How does a protein take hold of a surface where oily and charged side chains sit side by side? It has to cover the hydrocarbon without stranding a charge away from water. That is the problem posed by our target, a DUF3572 family protein from an unclassified Thermopetrobacter, whose largely helical site mixes leucines and alanines with arginines and glutamates.

Here is the target: MGAGMKHKGMPDAEVSAALALRALEWLLRDDGRRERFMAMTGCGPEDLRAAAEAPWLLVAVLDYLLGDESLLLAFCADCDIAPDMPRLAHLRLTRS

And here is our starting binder, a nanobody: EVQLVESGGGLVQAGGSLRLSCVASGISVSTGIWAWYRQPPGNERDWVATIVGDWPLYADSVKGRFTVSRDNAKNTLYLQMNSLEPEDTATYYCWDMINNIWGQGTLVTVSS

Backbone model:
Amino acid sequence: MGAGMKHKGMPDAEVSAALALRALEWLLRDDGRRERFMAMTGCGPEDLRAAAEAPWLLVAVLDYLLGDESLLLAFCADCDIAPDMPRLAHLRLTRS
Amino acid sequence: EVQLVESGGGLVQAGGSLRLSCVASGISVSTGIWAWYRQPPGNERDWVATIVGDWPLYADSVKGRFTVSRDNAKNTLYLQMNSLEPEDTATYYCWDMINNIWGQGTLVTVSS
Repeated sequence: MGAGMKHKGMPDAEVSAALALRALEWLLRDDGRRERFMAMTGCGPEDLRAAAEAPWLLVAVLDYLLGDESLLLAFCADCDIAPDMPRLAHLRLTRS
Repeated sequence: EVQLVESGGGLVQAGGSLRLSCVASGISVSTGIWAWYRQPPGNERDWVATIVGDWPLYADSVKGRFTVSRDNAKNTLYLQMNSLEPEDTATYYCWDMINNIWGQGTLVTVSS
């Protein structure tokens, strides 16, 4: 049985969304990470408020992390997340 | 000025239920991204639940037992906690993620 490696497969949509929200939380809890995220993505408080009703925010957060390997690895280390899970979550959330 | 005030914590026996409230002032709970976190004694804060629009999301450890919701008329976020266990003992905080404003916390103690 493949029980020991099952969590390494493709996460479902809810797991993927939870991961993206954990990433957003991690970015916004630190003032420096918050400022850089908003500056680099062009997402300000208005955009974040608007995104409360849209799934594109979760994808944007993962895009941001996947574009910066050192930041991605820091997130994974701080939150005890397998390093390939953000990419897999991004794939799940970008599929129709 | 945005302020968040949690209430509803207390001592409860394992298997019991509590509902926490987070009353917001200076901002509407009807928009934005809102979260509940908890900090067990001597530990870091752990994510519990988030509500984004009409979409609630939960940590695996509380899924099926906890429900996050909001009442726009009372400008209040709720965390309904059922089937409580001693491991749920923590100070619970609500968080306005967009404005980076935290409440002062409300203590939940679950006895066995």

Residues are numbered sequentially along each chain, with no antibody numbering scheme. Every structure, and every verdict on whether binding rises, falls or holds, is computed rather than measured. Each round edits the parent sequence, meaning the best design so far, and is compared with it.

We begin in the binder's CDR3 loop with isoleucine 98 to aspartate, which is predicted to be severely damaging. The isoleucine rests against the target's Pro45, Leu48 and Arg49, whereas the variant cannot be placed reliably on the target. An acid might seem a natural partner for that arginine, but this spot probably calls for hydrocarbon, which proline, leucine and the stem of arginine all present.

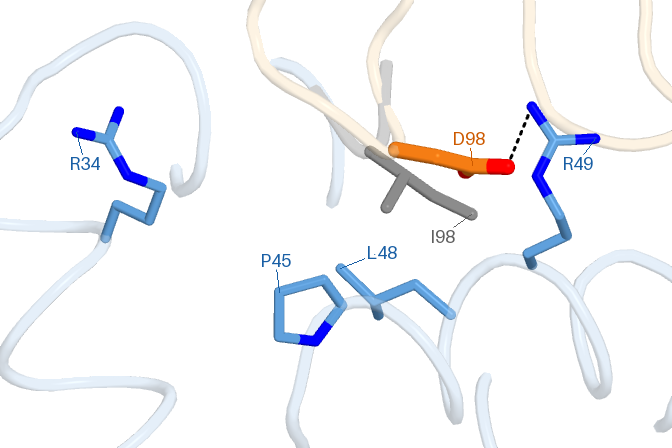
Isoleucine 98 to aspartate, with the old side chain in gray, the new one in orange, and the target's Arg34, Pro45, Leu48 and Arg49 in blue. In every panel, a dashed line is a polar contact in that particular model; the text follows the consensus of the predictions, so the two can differ.

Round two changes glycine 53 to leucine in CDR2, and the variant is predicted to bind far worse. Glycine only grazes the target's Glu53, and with leucine no dependable arrangement emerges. There may be too little room for a side chain, or the loop may need a backbone shape that glycine adopts more easily.

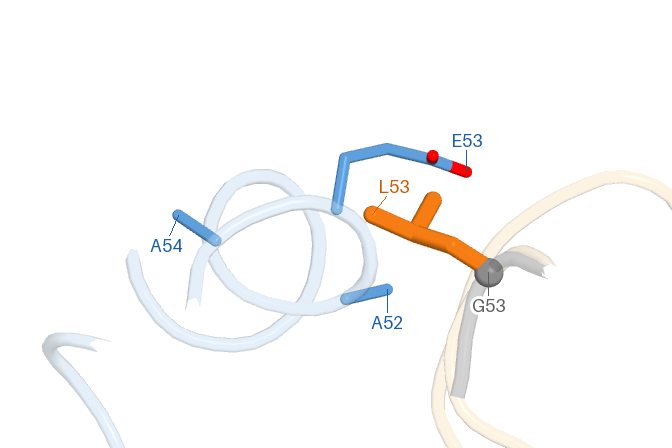
Glycine 53 to leucine, laid onto the earlier design's pose beside the target's Ala52, Glu53 and Ala54.

In round three, isoleucine 33 to methionine in CDR1 is predicted to improve binding. Isoleucine touches the target's Leu24; methionine keeps that contact and also reaches the target's Ala52, as the binder shifts its seating. A longer, unbranched side chain plausibly follows this nonpolar surface more closely. Met33 joins the parent sequence.

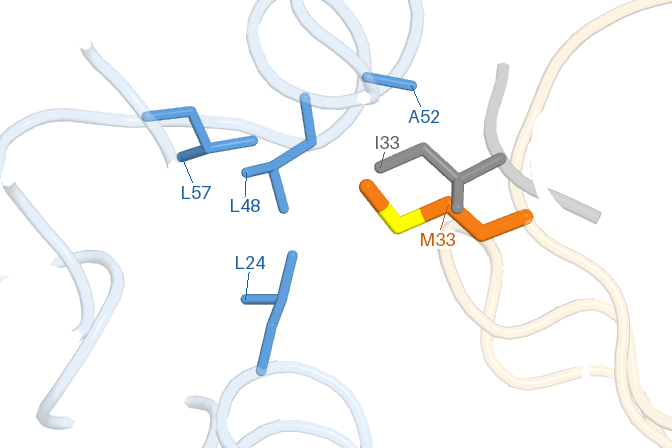
Isoleucine 33 to methionine, among the target's Leu24, Leu48, Ala52 and Leu57.

Round four, isoleucine 27 to leucine in CDR1, is predicted to be tolerated, with essentially no change. Either side chain lies against the target's Arg49, so the position of the branch seems to matter little here. We keep the parent sequence.

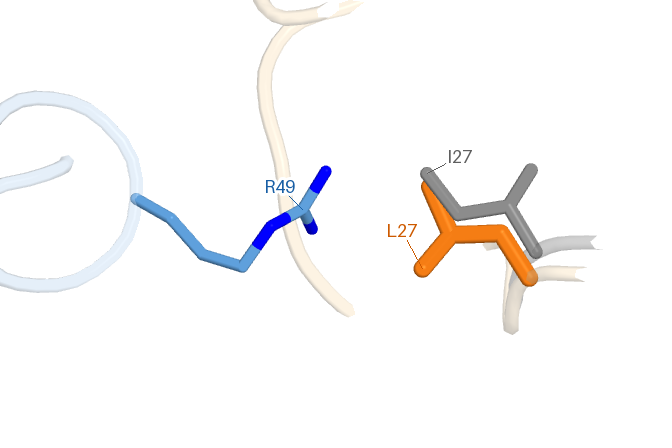
Isoleucine 27 to leucine, next to the target's Arg49.

Next comes threonine 50 to arginine in CDR2, computed to be highly unfavorable. Threonine makes a hydrogen bond to the target's Glu25. Arginine could in principle turn that into a salt bridge, yet the variant finds no convincing way to sit on the target. Perhaps it is simply too long for a space that threonine fits.

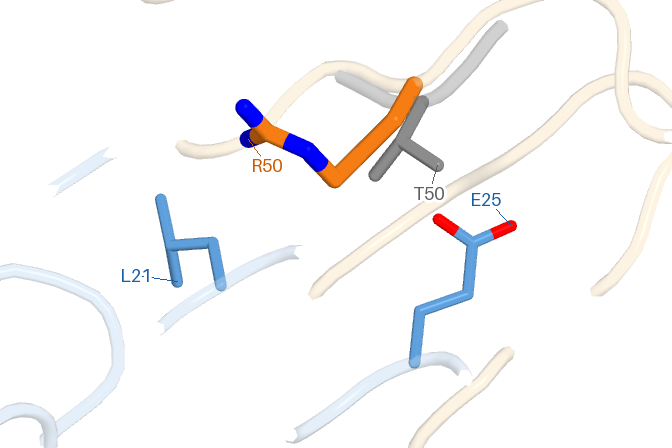
Threonine 50 to arginine, near the target's Leu21 and Glu25.

Round six combines valine 52 to lysine and tryptophan 55 to isoleucine in CDR2 with asparagine 100 to glutamine in CDR3, and the set is predicted to impair binding. The binder's residue 52 leaves the target's Ala52 and Glu53 for Leu21 and Leu24. Where tryptophan spreads across the target's Glu14, Ala17, Ala18 and Leu21, isoleucine reaches only Leu21. Residue 100 still leans on the target's Arg34, but its hydrogen bond moves from Asp31 to that arginine.

The effects spread. The binder's Met33 trades the target's Ala52 for Leu21 and Glu25, and its Tyr37 slips off Arg29, while the target's Arg22 loses the binder's Trp47 and picks up the binder's Leu57. Giving up the broad ring at position 55 could be costly, but we cannot assign blame among simultaneous edits. None is kept.

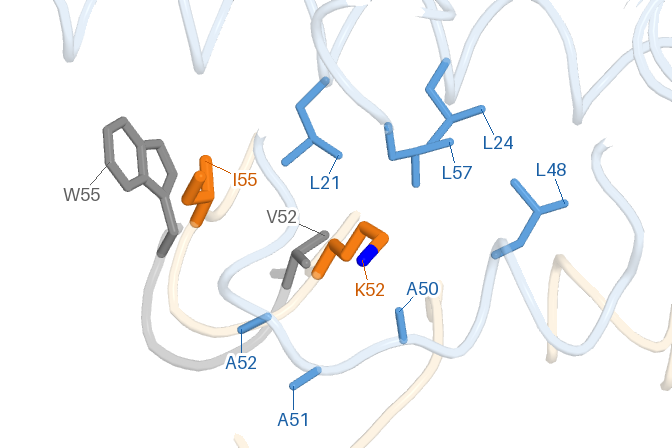
Valine 52 to lysine and tryptophan 55 to isoleucine, with target residues including Leu21, Leu24 and Ala52.

In round seven, threonine 50 to lysine is predicted to be very harmful. Once more we remove the hydroxyl that bonds to the target's Glu25, and once more the complex becomes too uncertain to read. Lysine and arginine together suggest that a nearby acid is not enough to accommodate a long, positive side chain.

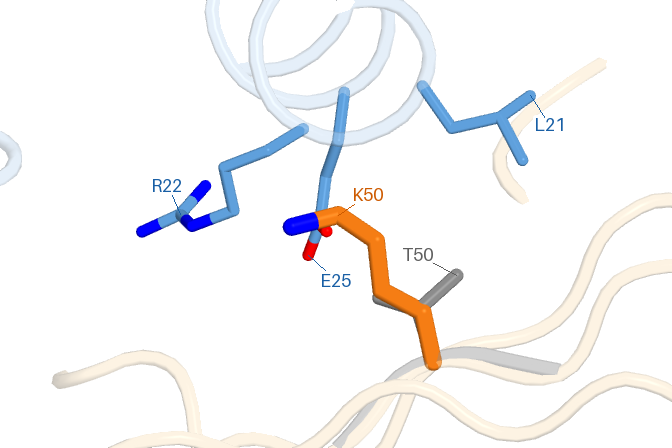
Threonine 50 to lysine, superimposed on the earlier design's pose with the target's Leu21, Arg22 and Glu25.

Round eight takes serine 28 to threonine in CDR1, an edit predicted to be harmless but without benefit. Neither residue makes lasting contact with the target, so the added methyl group presumably has nothing to engage. The parent sequence stays as it is.

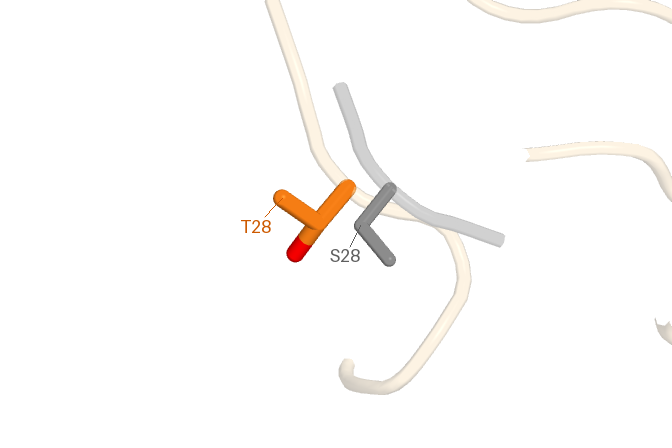
Serine 28 to threonine, with no target residue close enough to be drawn.

For round nine, asparagine 99 to aspartate in CDR3 is predicted to be advantageous. Asparagine merely brushes the target's Arg34, Pro45 and Arg49, while aspartate forms a salt bridge with Arg49. Elsewhere, the binder's Met33 gains the target's Leu48, and the binder's Ile27 lets go of Arg49. The likely benefit is a complementary charge added with almost no change in size. Notice how differently aspartate fares one position away, at 98. Asp99 is carried forward.

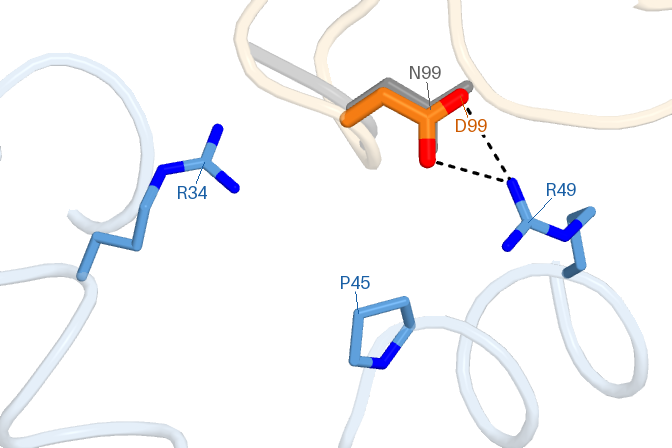
Asparagine 99 to aspartate, beside the target's Arg34, Pro45 and Arg49.

With leucine 57 to tyrosine in CDR2, the design in round ten is predicted to bind worse. Both side chains meet the target's Ala18 and Leu21. The backbone of the binder's Gly53 gains a hydrogen bond to the target's Glu53, but Met33 loses touch with the target's Leu48. The larger ring may nudge the binder enough to loosen packing elsewhere, so we retain leucine.

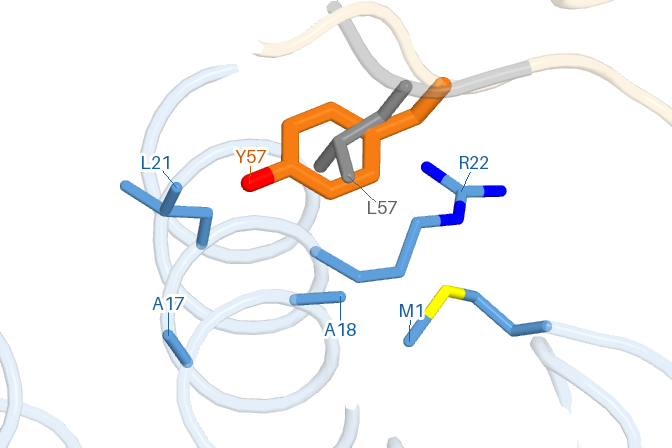
Leucine 57 to tyrosine, with the target's Met1, Ala17, Ala18, Leu21 and Arg22.

Round eleven tries isoleucine 98 to valine, which is computed to be neutral. Valine preserves the packing against the target's Pro45, Leu48 and Arg49, along with a backbone hydrogen bond to Arg34. A slightly smaller branched hydrocarbon apparently does the same job, and the parent sequence keeps isoleucine.

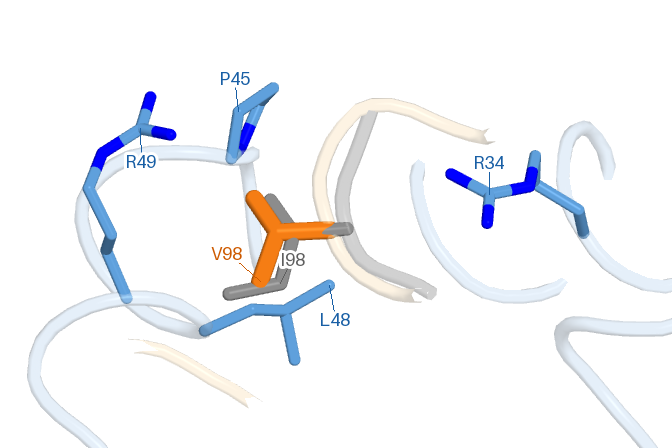
Isoleucine 98 to valine, among the target's Arg34, Pro45, Leu48 and Arg49.

In round twelve, threonine 31 to glycine in CDR1 is predicted to be tolerated, leaving binding about level. Threonine has only a glancing contact with the target's Arg49, and glycine has no consistent partner. That side chain seems to contribute little, and the edit is not adopted.

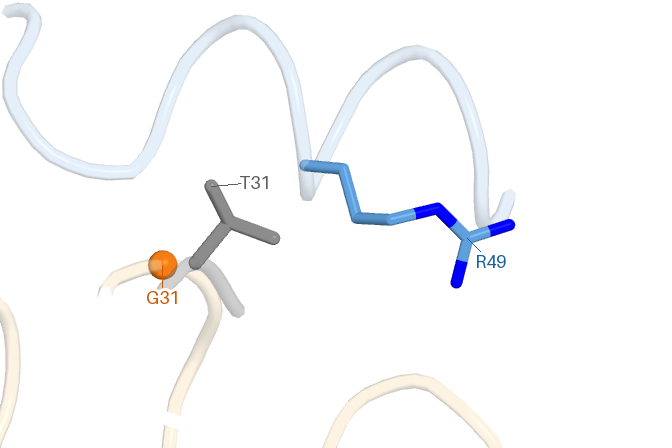
Threonine 31 to glycine, near the target's Arg49.

Round thirteen changes methionine 33 to leucine and is predicted to impair binding sharply. Methionine spans the target's Leu24, Leu48 and Ala52; leucine holds Leu24 and Ala52 but misses Leu48. The binder's Trp47 and Thr50 gain hydrogen bonds to the target's Glu25, evidently without compensating. Since isoleucine also trails methionine, reach and flexibility seem important, although the contacts alone hardly explain so large a drop. Methionine stays.

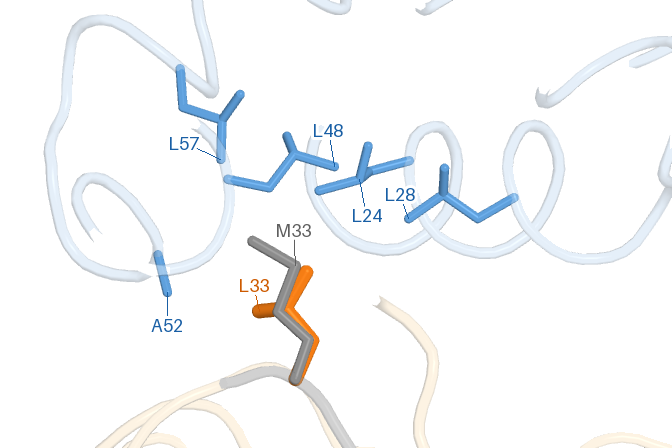
Methionine 33 to leucine, with the target's Leu24, Leu28, Leu48, Ala52 and Leu57.

In round fourteen, isoleucine 98 to arginine is computed to be strongly unfavorable. In place of isoleucine's fit against the target's Pro45, Leu48 and Arg49, and its backbone bond to Arg34, we get no trustworthy placement at all. A bulky positive group would probably crowd this patch and repel those arginines. With either charge disfavored and valine accepted, the position appears to want compact hydrocarbon.

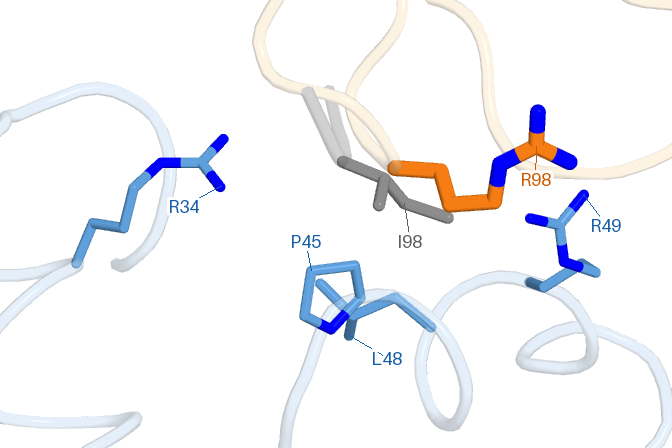
Isoleucine 98 to arginine, beside the target's Arg34, Pro45, Leu48 and Arg49.

Round fifteen, valine 52 to isoleucine, is predicted to be harmless, with no clear gain. The side chain stays on the target's Ala52 and exchanges Glu53 for Leu21. That looks like a better match for a hydrocarbon, but it is not enough to displace the parent sequence.

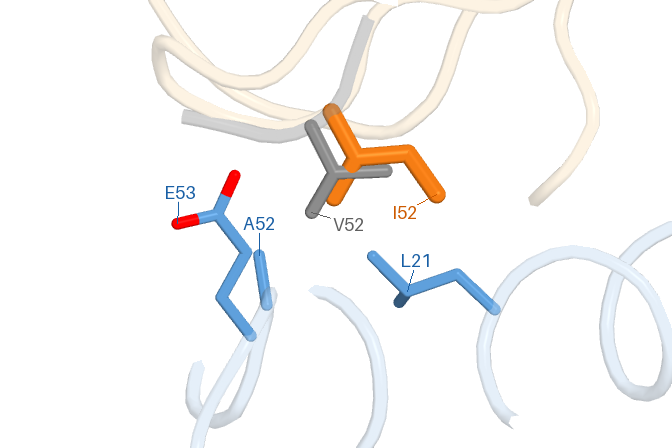
Valine 52 to isoleucine, near the target's Leu21, Ala52 and Glu53.

Round sixteen brings together serine 28 to threonine, valine 52 to isoleucine and proline 56 to methionine, a combination predicted to be helpful. Ile52 again lies on the target's Leu21 and Ala52 instead of Ala52 and Glu53. The binder's positions 28 and 56 have no persistent target contact before or after. Replacing proline might let CDR2 relax, and the other two edits each look neutral alone. But Met56 is never tested by itself, and the contacts do not explain the gain, so credit belongs to the combination. All three edits are kept.

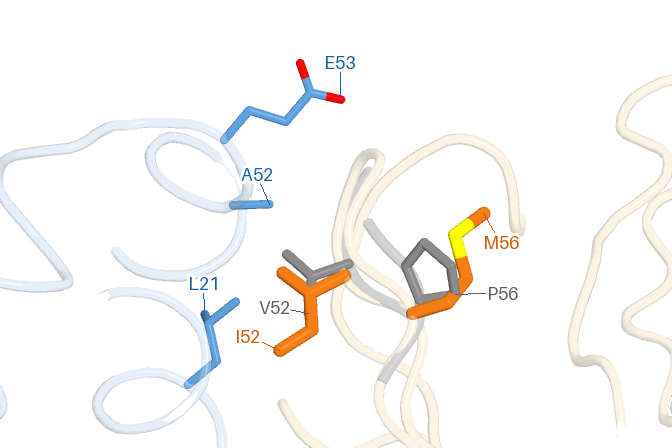
Valine 52 to isoleucine and proline 56 to methionine, with the target's Leu21, Ala52 and Glu53.

That gives us the best design of the run, which carries Thr28, Met33, Ile52, Met56 and Asp99. It has a confidently modelled interface and is predicted to bind far better than the starting nanobody.

Here is its sequence: EVQLVESGGGLVQAGGSLRLSCVASGITVSTGMWAWYRQPPGNERDWVATIIGDWMLYADSVKGRFTVSRDNAKNTLYLQMNSLEPEDTATYYCWDMIDNIWGQGTLVTVSS

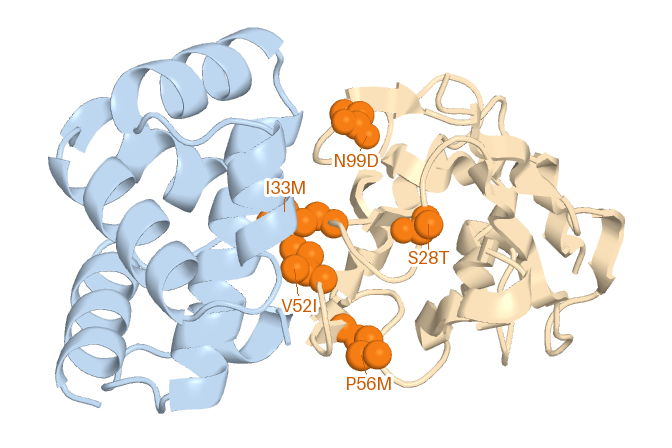
The whole final complex, with the target in pale blue, the binder in pale orange, and side chains that differ from the start as orange spheres.

So what does this target want? The predictions favor well-fitted hydrocarbon on its nonpolar patches. That means a flexible methionine at binder position 33, spanning the target's Leu24, Leu48 and Ala52, and isoleucine or valine at 98, against Pro45, Leu48 and Arg49. Around the target's Leu21, they favor leucine over tyrosine at binder position 57 and accept valine or isoleucine at 52, with Trp55 lying across the helix. For charge, they favor aspartate at 99, paired with the target's Arg49.

Other contacts support the modelled interface without having been tested individually. The binder's Tyr37, Trp95 and Met97 cover the target's Glu25, Leu28 and Arg29 between them, its Asn100 hydrogen-bonds to Asp31, and its Asp60 pairs with Lys6.

On the binder, the predictions argue against a charge at 98, a long basic residue replacing Thr50, bulk replacing Gly53, and a branched substitute for Met33. An opposite charge nearby is not sufficient reason for an edit: the one favored here keeps the side chain's size and leaves the main hydrophobic contacts in place.